# Reading an antibody interface with an FMN-binding domain protein

The starting design is an antibody Fv that sits across helices and loops of an FMN-binding domain-containing protein from Bacteroidales. Every structure and outcome here is a model prediction, so experiments might show something different.

Target sequence: MKIRNLLLTAAAVTTAAVAMTSGGSADDVMTRSADGTYVVNTTTLAPTVKGYAGATPLKIHIKNDRVVKIEALPNRESHNLFLRAEKGLFGKWTGKHVGEASKQKVDAVSGATYSSNAIKENVKRGLSYYRKHKK

Starting design: VH: EVQLVQSGAEVKKPGASVKVSCKASGYTFTTSQMHWVRQAPGQGLEWIGGIDLLLDTTKYRRKFQGRVTMTADTSTSTVYMELSSLRSEDTAVYYCTRVTVRGGDPSLEYWGQGTLVTVSS VL: DVQVTQSPSSLSASVGDRVTITCRSSQSSGGGNGNPDPSWYLHKPGKAPQLLIYGASNRASGVPDRFSGSGSGTDFTLTISSLQPEDFATYYCLQLGYNSFTFGQGTKVEIK

Predicted complex (target, then binder):
């Protein structure tokens, strides 16, 4: 267990440290588990879009070309603001085939526009990465 | 290690076009954003535009819209910038640069060596 | 379009001096517009620009401790705590926006 990973599990704003643990490549962007689930980490994929206070990196879990889970990584958004966006948005993609999810029109959550827009961009880029690099 | 290697210096006449290349190595080409920045004599750094290889999109500074085209060849890991209808004020050193994200914060960490483009009659 | 203004445009200083350069953006970073925090670059004639600071305050790899960045919103500062002979250069801040990147006009630091 690496000390950097321990810091990330402490839920600080240390998501970047995980993205920087590899030997200088982007090989941590997408991983595949033994059960065939891909996990796309969007931390490095949406460089020019922030939410209200900062980046909103995600882990997108994909199995059999379907989005099975979207997981927020640590961010600096207000708890209430981000929670509203999470509750209003993650379900719009979850359960869908990646082709359908990529085309999904998703409106921002009222009162959480900036967090909503950052989340949408992270999903868009994560799904694009999956489709270009799967298999 | 990340390297960006640009094509050599060019001398052009007004009204011509120039196409500068930037060959990338040492990272995953198809997830990157590659940008072009120039410096004319006596001037500061000026962003020209960029290409997003993940989304297959381009964005250009408004003053260059209509005169600049940015393309990529993934088989050779090379990006290109073509600037047309050249004028003397386009004389500059042109840099390619790659967007890097560290800790969620983007920056221009890696730069090509620069390509001098001289426009003279 | 984002406008970025640096101050001063140039300055003369001696080795050992504390140097402060400011960067003001017409649009806030974070705070509702989605722009990332700015970065700072050193540029010498005949060389490519060099990243000094990213995310407003983080030193890039290999950058000496005398360089520091601070600020939030629209106002950002680069500080060189004790100027060295190799620090005579032009310094730029950069706002990486969603639609465009905007450099400040530059600050030339000259030896007195």
């Amino acid at each position: 267990m690496k000390i950097r990973n321990l810091l990330l599990t402490a839920a600080a704003v240390t998501t970047a440290a995980v993205a920087m643990t590899s030997g200088g490549s982007a090989d941590d962007v997408m991983t595949r588990s033994a059960d065939g689930t891909y996990v796309v980490n969007t931390t490095t994929l949406a460089p020019t879009v922030k939410g209200y206070a900062g980046a909103t990196p995600l882990k997108i879990h994909i199995k059999n070309d379907r989005v099975v889970k979207i997981e927020a990584l640590p961010n600096r958004e207000s708890h209430n603001l981000f929670l509203r966006a999470e509750k209003g948005l993650f379900g719009k993609w979850t359960g869908k085939h990646v082709g359908e999810a990529s085309k999904q029109k998703v409106d921002a959550v009222s009162g959480a526009t900036y967090s909503s827009n950052a989340i949408k961009e992270n999903v868009k880029r994560g799904l694009s990465y999956y489709r270009k690099h799967k298999k | 290690e990340v390297q960006l290697v640009q094509s050599g210096a060019e001398v052009k006449k007004p009204g011509a076009s120039v196409k500068v290349s930037c060959k990338a190595s040492g990272y995953t080409f198809t997830t990157s954003q590659m940008h072009w920045v120039r410096q004319a004599p006596g001037q500061g750094l000026e962003w020209i535009g960029g290409i997003d290889l993940l989304l297959d999109t381009t964005k250009y500074r408004r003053k260059f819209q209509g005169r600049v085209t940015m393309t990529a060849d993934t088989s050779t890991s090379t990006v290109y910038m073509e600037l047309s209808s050249l004028r003397s004020e386009d004389t500059a050193v042109y840099y390619c640069t790659r967007v890097t994200v560290r800790g969620g914060d983007p920056s221009l960490e890696y730069w090509g060596q620069g390509t001098l483009v001289t426009v003279s009659s | 379009d984002v406008q970025v203004t640096q101050s001063p445009s140039s300055l003369s200083a001696s080795v050992g001096d504390r140097v402060t350069i400011t960067c003001r953006s017409s649009q806030s970073s974070g705070g509702g517009n989605g722009n990332p925090d700015p970065s700072w670059y050193l540029h010498k004639p005949g060389k490519a620009p060099q990243l000094l600071i990213y995310g407003a305050s983080n030193r890039a790899s290999g950058v000496p401790d005398r360089f520091s960045g601070s600020g939030s919103g629209t106002d950002f500062t680069l500080t060189i705590s004790s100027l060295q002979p190799e620090d005579f250069a032009t310094y730029y801040c950069l706002q990486l926006g969603y639609n465009s990147f905007t450099f400040g006009q530059g600050t030339k630091v000259e030896i007195k």

HC and LC mark the binder's heavy and light chains, each numbered sequentially rather than by an antibody scheme.

CDR-H2 lies against the target's helical surface, where HC Leu54 and Leu55 pack and HC Asp52 and Asp56 form salt bridges with target Arg125 and Lys132, respectively. CDR-H3 gathers around target Pro47. The light chain follows the same target loop, with CDR-L3 on Thr48 and Val49 and CDR-L1 beside Lys50 and Tyr52.

## 1. LC p.Asn35Gly

Does LC p.Asn35Gly improve complementarity at the interface? Yes, predicted binding improves.

In CDR-L1, asparagine only grazes target Lys50, whereas glycine hydrogen-bonds to it through the backbone. Glycine's flexibility may allow this approach, although LC Gly31 loses its backbone hydrogen bond to target Tyr52. This variant becomes the running best.

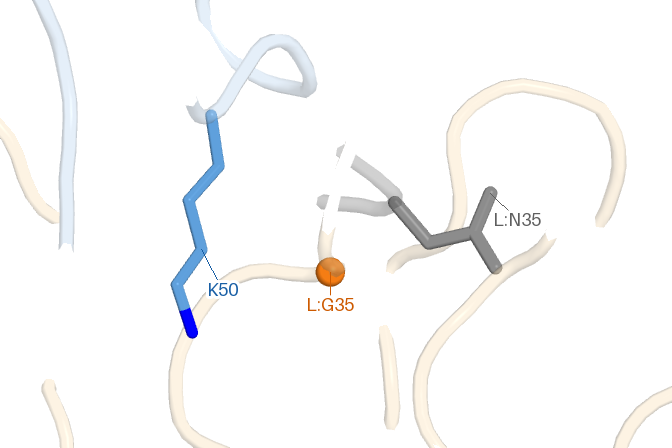
LC p.Asn35Gly beside target Lys50, with the old side chain in gray, the new in orange and target residues in blue. Throughout, dashed lines are the polar contacts of just the one model drawn; the description keeps to bonds found in a majority of the models.

## 2. LC p.Phe101Tyr

True or false: compared with the running best, LC p.Phe101Tyr changes binding very little. False; predicted binding deteriorates sharply.

This CDR-L3 phenylalanine rests on target Thr48, and the tyrosine variant cannot be placed reliably. The site may lack room or a polar partner for the added hydroxyl.

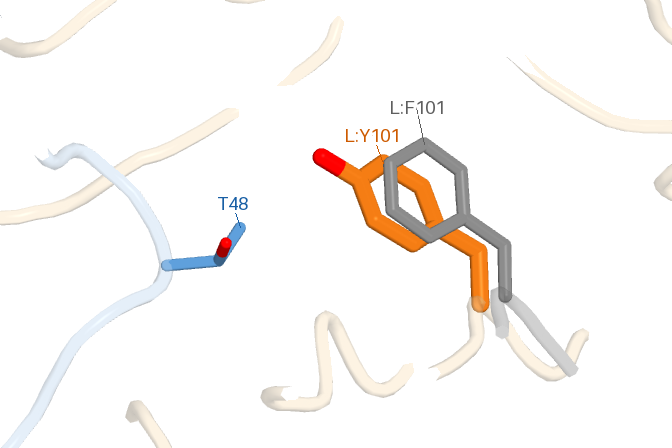
LC p.Phe101Tyr with target Thr48.

## 3. HC p.Gly26Lys

Hypothetically, would HC p.Gly26Lys make this binder worse or better? Neither, according to the prediction.

Neither residue holds a steady target contact from this CDR-H1 position. Elsewhere, HC Thr31 gains packing on target Leu45 and LC Gly31 regains its bond to target Tyr52, without a net benefit. Glycine stays.

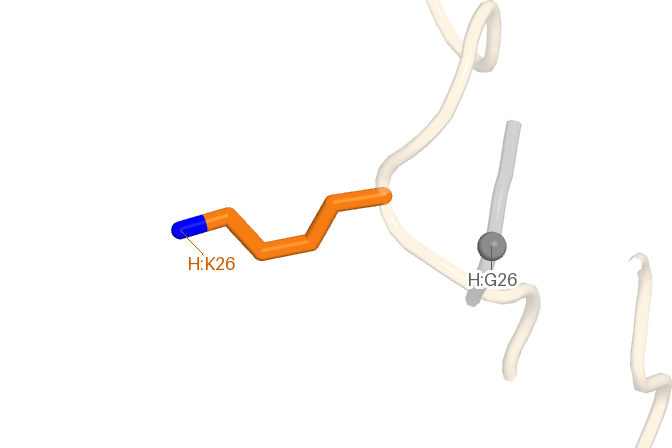
HC p.Gly26Lys, with the old binder overlaid on the new pose and no target residue close enough to draw.

## 4. LC p.Gly35Asp

Is the LC p.Gly35Asp variant predicted to bind more strongly? No, it appears to bind more weakly.

An acid near target Lys50 sounds attractive, but aspartate only brushes it, and glycine's backbone hydrogen bond is lost. Backbone freedom seems to matter more here than charge.

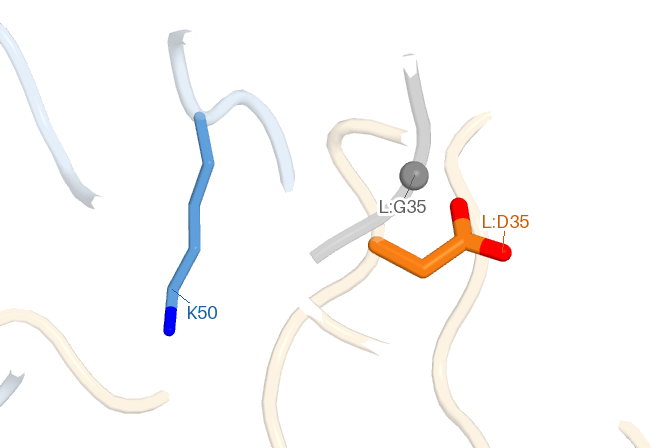
LC p.Gly35Asp with target Lys50.

## 5. HC p.Asp56Trp

Consider HC p.Asp56Trp. Does it raise, lower or preserve binding? It preserves predicted binding.

The CDR-H2 salt bridge to target Lys132 gives way to a glancing contact, while the pose shifts and HC Thr31 settles against target Leu45. These changes may offset each other, or the bridge may contribute little. Aspartate stays.

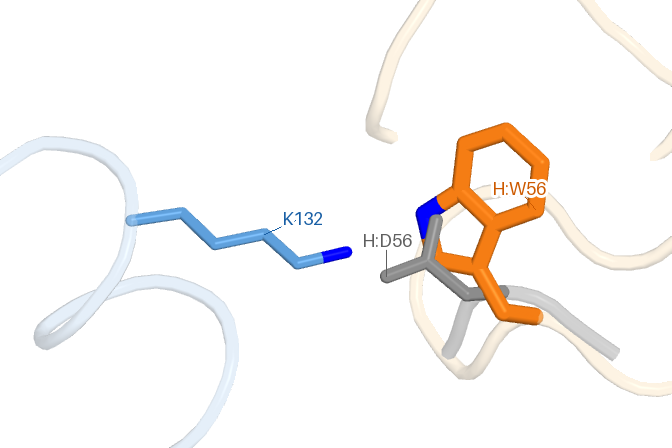
HC p.Asp56Trp with target Lys132.

## 6. LC p.Gly34Lys

Would swapping the running best for the LC p.Gly34Lys variant improve our hit? No, it is predicted to be a lateral change.

A faint CDR-L1 contact with target Lys50 becomes a faint one with target Tyr52. The long side chain seems tolerated but finds no firm partner, and it is not kept.

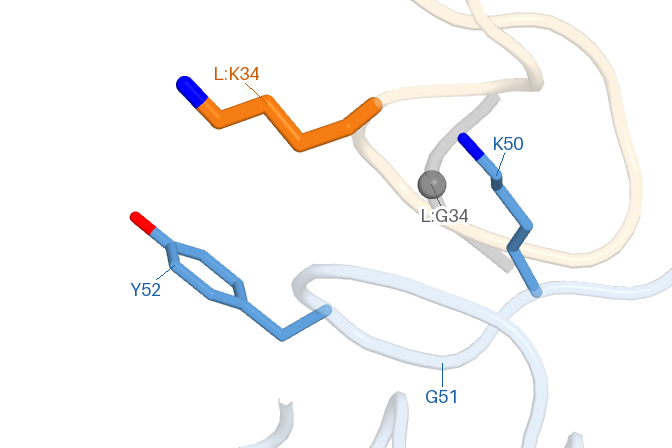
LC p.Gly34Lys with target Lys50, Gly51 and Tyr52.

## 7. HC p.Leu54Lys

Does HC p.Leu54Lys improve the fit with the target? No, predicted binding worsens greatly.

This CDR-H2 leucine nestles among target Leu45, Arg125, Ser128 and Tyr129, and its backbone hydrogen-bonds to target Lys132. With lysine, no dependable pose emerges. It probably sacrifices hydrophobic packing while bringing positive charge to an already basic patch.

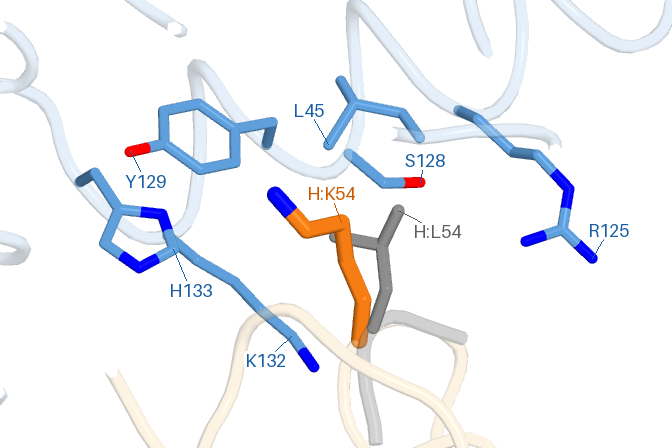
HC p.Leu54Lys overlaid on the earlier pose, with target Leu45, Arg125, Ser128, Tyr129, Lys132 and His133.

## 8. LC p.Gly35Trp

True or false: LC p.Gly35Trp leaves binding close to that of the running best. False; modelled binding deteriorates severely.

Glycine offers a backbone hydrogen bond to target Lys50, whereas the tryptophan variant's placement is uncertain. A bulky ring plausibly disrupts the loop shape that glycine permits.

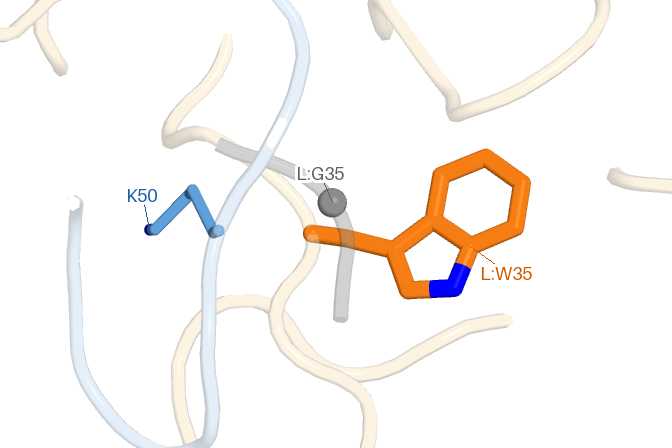
LC p.Gly35Trp with target Lys50.

## 9. LC p.Asn33Gly

Would LC p.Asn33Gly, hypothetically, make binding worse or better? Neither; predicted binding is about the same.

This CDR-L1 asparagine skims target Lys50 and Tyr114, and glycine skims target Tyr52. Removing a side chain that does so little apparently costs little, and the running best stands.

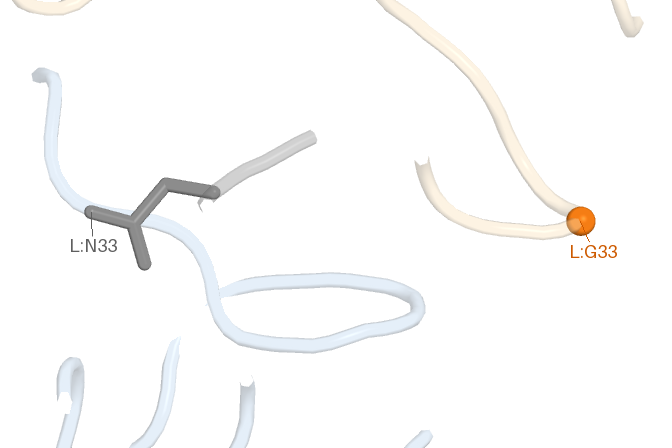
LC p.Asn33Gly, with the old binder overlaid on the new pose and no target residue near enough to show.

## 10. LC p.Asn33Asp

Is the LC p.Asn33Asp variant predicted to bind more strongly? No, it appears comparable.

Aspartate gives up asparagine's light contacts with target Lys50 and Tyr114 and forms no lasting replacement. This again suggests that the position contributes little. Asparagine stays.

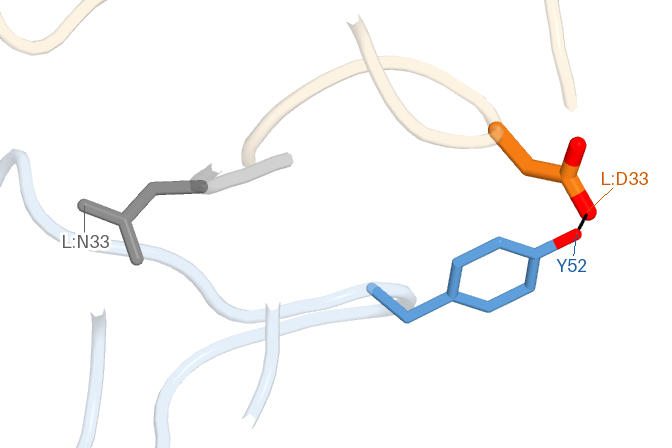
LC p.Asn33Asp with target Tyr52, the old binder overlaid on the new pose.

## 11. LC p.Gly31Ala

Consider LC p.Gly31Ala. Does it raise, lower or preserve binding? It raises predicted binding.

In the running best, this CDR-L1 glycine has no stable target contact. Alanine lightly touches target Tyr52 and Tyr114, and the pose shifts. Such faint contacts hardly explain the gain, though the methyl group may favor a useful loop shape. The substitution joins LC p.Asn35Gly in the running best.

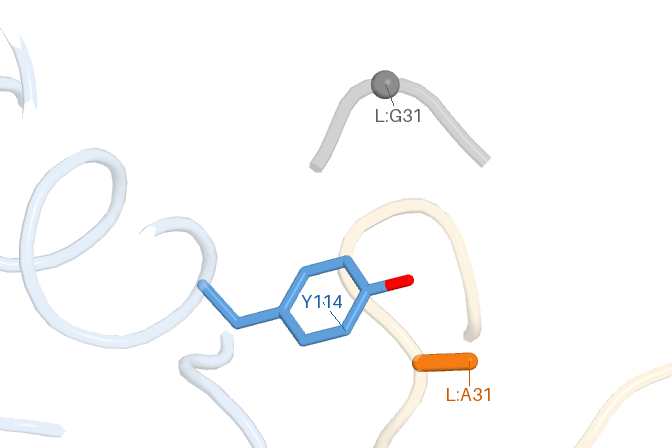
LC p.Gly31Ala with target Tyr114, the old binder overlaid on the new pose.

## 12. HC p.Arg98Asp

Would swapping the running best for the HC p.Arg98Asp variant improve our hit? No, the prediction is a major setback.

Neither residue steadily contacts the target. The pose shifts and LC Pro36 gains packing on target Thr48, which does not explain the loss. Arginine at the base of CDR-H3 often supports that loop, so reversing its charge may disturb the binder's own structure.

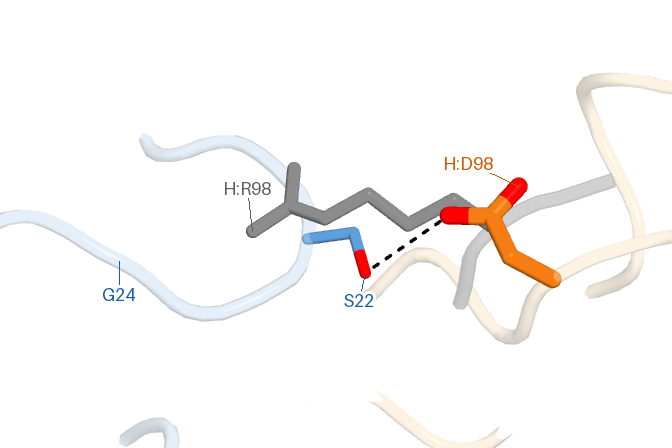
HC p.Arg98Asp with target Ser22 and Gly24.

## 13. LC p.Pro36Gln

Does LC p.Pro36Gln improve complementarity with the target? No, predicted binding is essentially unchanged.

Both residues lie against target Lys50, and glutamine adds a hydrogen bond to the backbone of target Thr48. That bond may only repay the loss of proline's rigidity in CDR-L1. Proline stays.

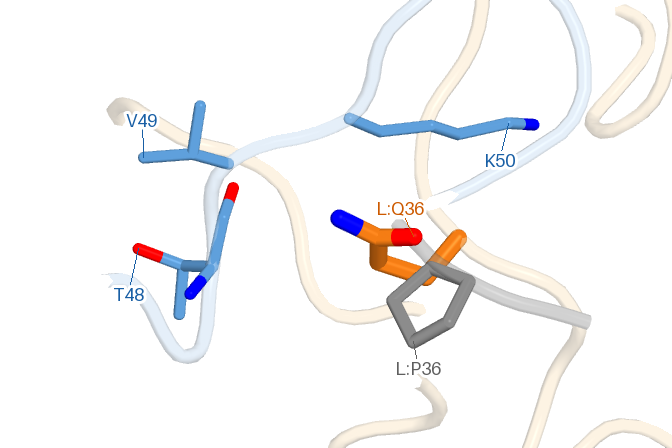
LC p.Pro36Gln with target Thr48, Val49 and Lys50.

## 14. HC p.Arg98Ser

True or false: compared with the running best, HC p.Arg98Ser changes binding very little. False; computed binding falls steeply.

Again the pose moves, with no persistent target contact from either residue. Since neutral serine also fares badly, losing arginine's presumed structural role is a likelier cause than gaining a negative charge.

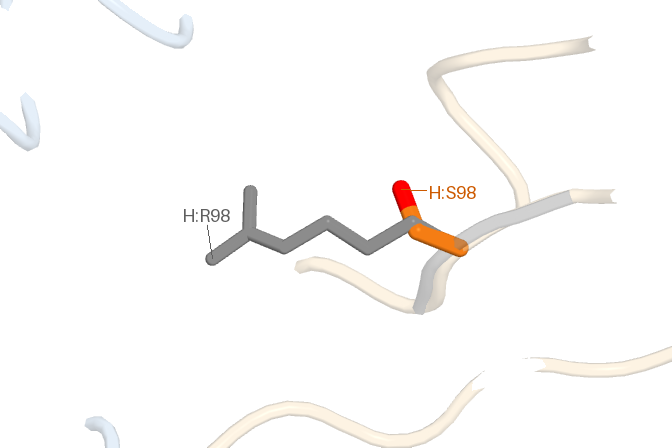
HC p.Arg98Ser, with the old binder overlaid on the new pose and no target residue within drawing range.

## 15. LC p.Ala31Leu

Hypothetically, would LC p.Ala31Leu make this binder worse or better? Worse, the prediction says.

Alanine only brushes target Tyr52 and Tyr114, while leucine packs against target Tyr52 and Ala53. The pose shifts, and the LC Gly32 backbone gains hydrogen bonds to target Lys50 and Tyr52. These added contacts do not account for the decline; accommodating leucine may compromise the fit elsewhere.

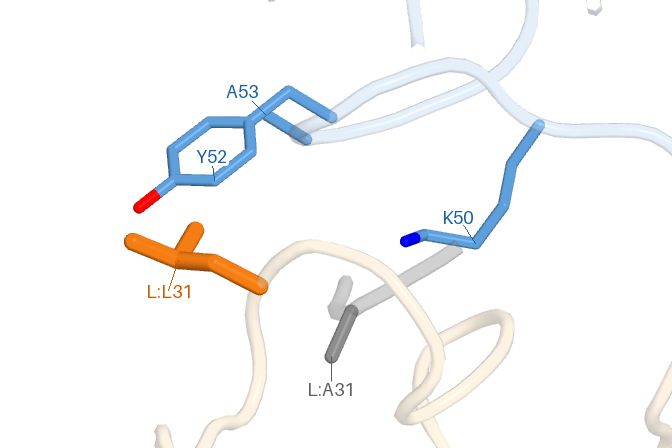
LC p.Ala31Leu with target Lys50, Tyr52 and Ala53, the old binder overlaid on the new pose.

## 16. LC p.Gly35Ile

Is the LC p.Gly35Ile variant predicted to bind more strongly? No, it appears to bind far more weakly.

By now glycine only grazes target Lys50, yet replacing it with isoleucine leaves no reliable pose. Asparagine, aspartate and tryptophan also trail glycine, suggesting that its small size or flexibility matters more than any particular bond.

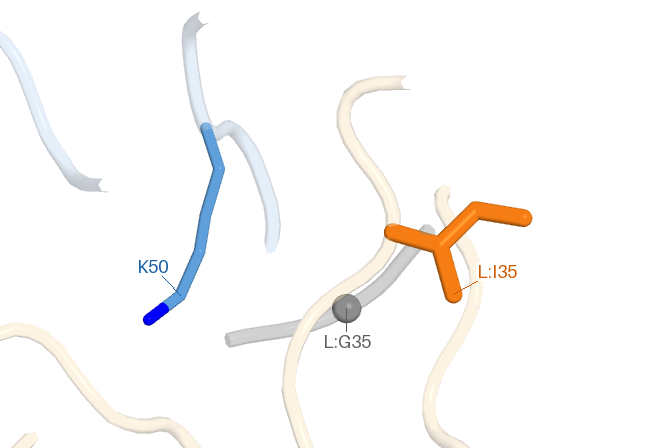
LC p.Gly35Ile with target Lys50.

## 17. HC p.Gly104Leu

Consider HC p.Gly104Leu. Does it raise, lower or preserve binding? It raises predicted binding greatly.

This CDR-H3 glycine scarcely reaches target Ala55, whereas leucine packs against target Ala55, Pro57, Asn75 and Arg76. Covering that surface with a nonpolar side chain probably outweighs the lost packing of HC Gln33 on target Pro47. The substitution is kept.

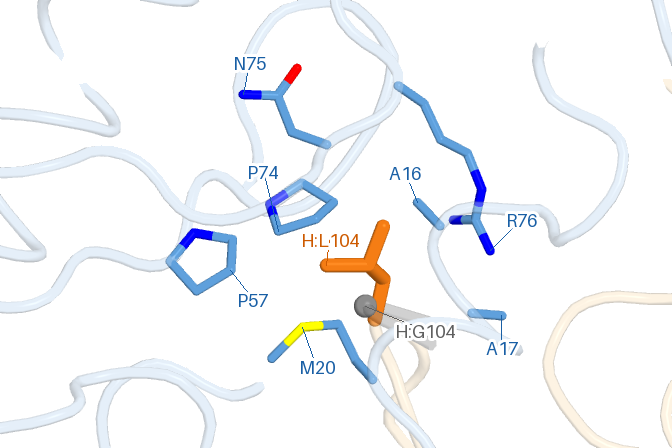
HC p.Gly104Leu with nearby target residues, including Pro57, Pro74, Asn75 and Arg76.

## What this target wants from a binder

The best design of the series combines LC p.Asn35Gly, LC p.Gly31Ala and HC p.Gly104Leu. It is predicted to bind far better than the start, with a confidently modelled interface.

Final design: VH: EVQLVQSGAEVKKPGASVKVSCKASGYTFTTSQMHWVRQAPGQGLEWIGGIDLLLDTTKYRRKFQGRVTMTADTSTSTVYMELSSLRSEDTAVYYCTRVTVRGLDPSLEYWGQGTLVTVSS VL: DVQVTQSPSSLSASVGDRVTITCRSSQSSGAGNGGPDPSWYLHKPGKAPQLLIYGASNRASGVPDRFSGSGSGTDFTLTISSLQPEDFATYYCLQLGYNSFTFGQGTKVEIK

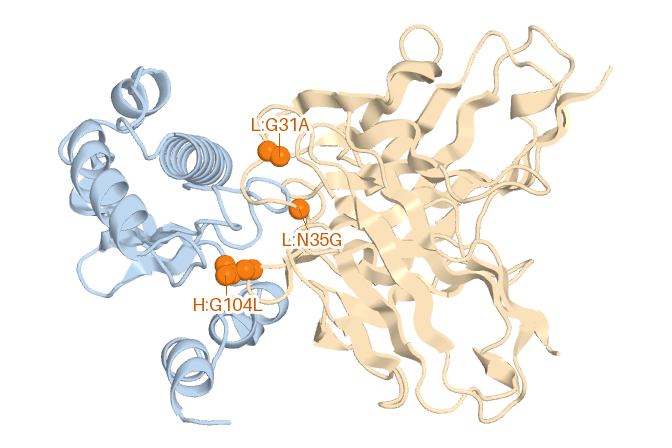
The final complex, with the target in pale blue, the binder in pale orange and side chains that differ from the start as orange spheres.

The predictions favor nonpolar packing at separate sites: HC Leu54 against the helical patch around target Tyr129, HC Leu104 against the loops around target Pro57, and LC Phe101 on target Thr48. HC Val99, Val101 and Pro106 surround target Pro47, and LC Tyr98 meets target Val49 and Glu121, though no trial tests these binder positions.

Acidic residues complement the target's basic ones, pairing HC Asp52 with target Arg125, HC Asp105 with target Arg76 and HC Asp56 with target Lys132. Only HC Asp56 is varied, and it appears replaceable.

In CDR-L1, the predictions favor small residues, glycine at LC 35 and alanine at LC 31, apparently for loop shape more than direct contact. They argue against any larger residue tried at those positions, lysine at HC 54 and a hydroxyl on LC Phe101. They also favor keeping HC Arg98, even though it has no steady contact with the target.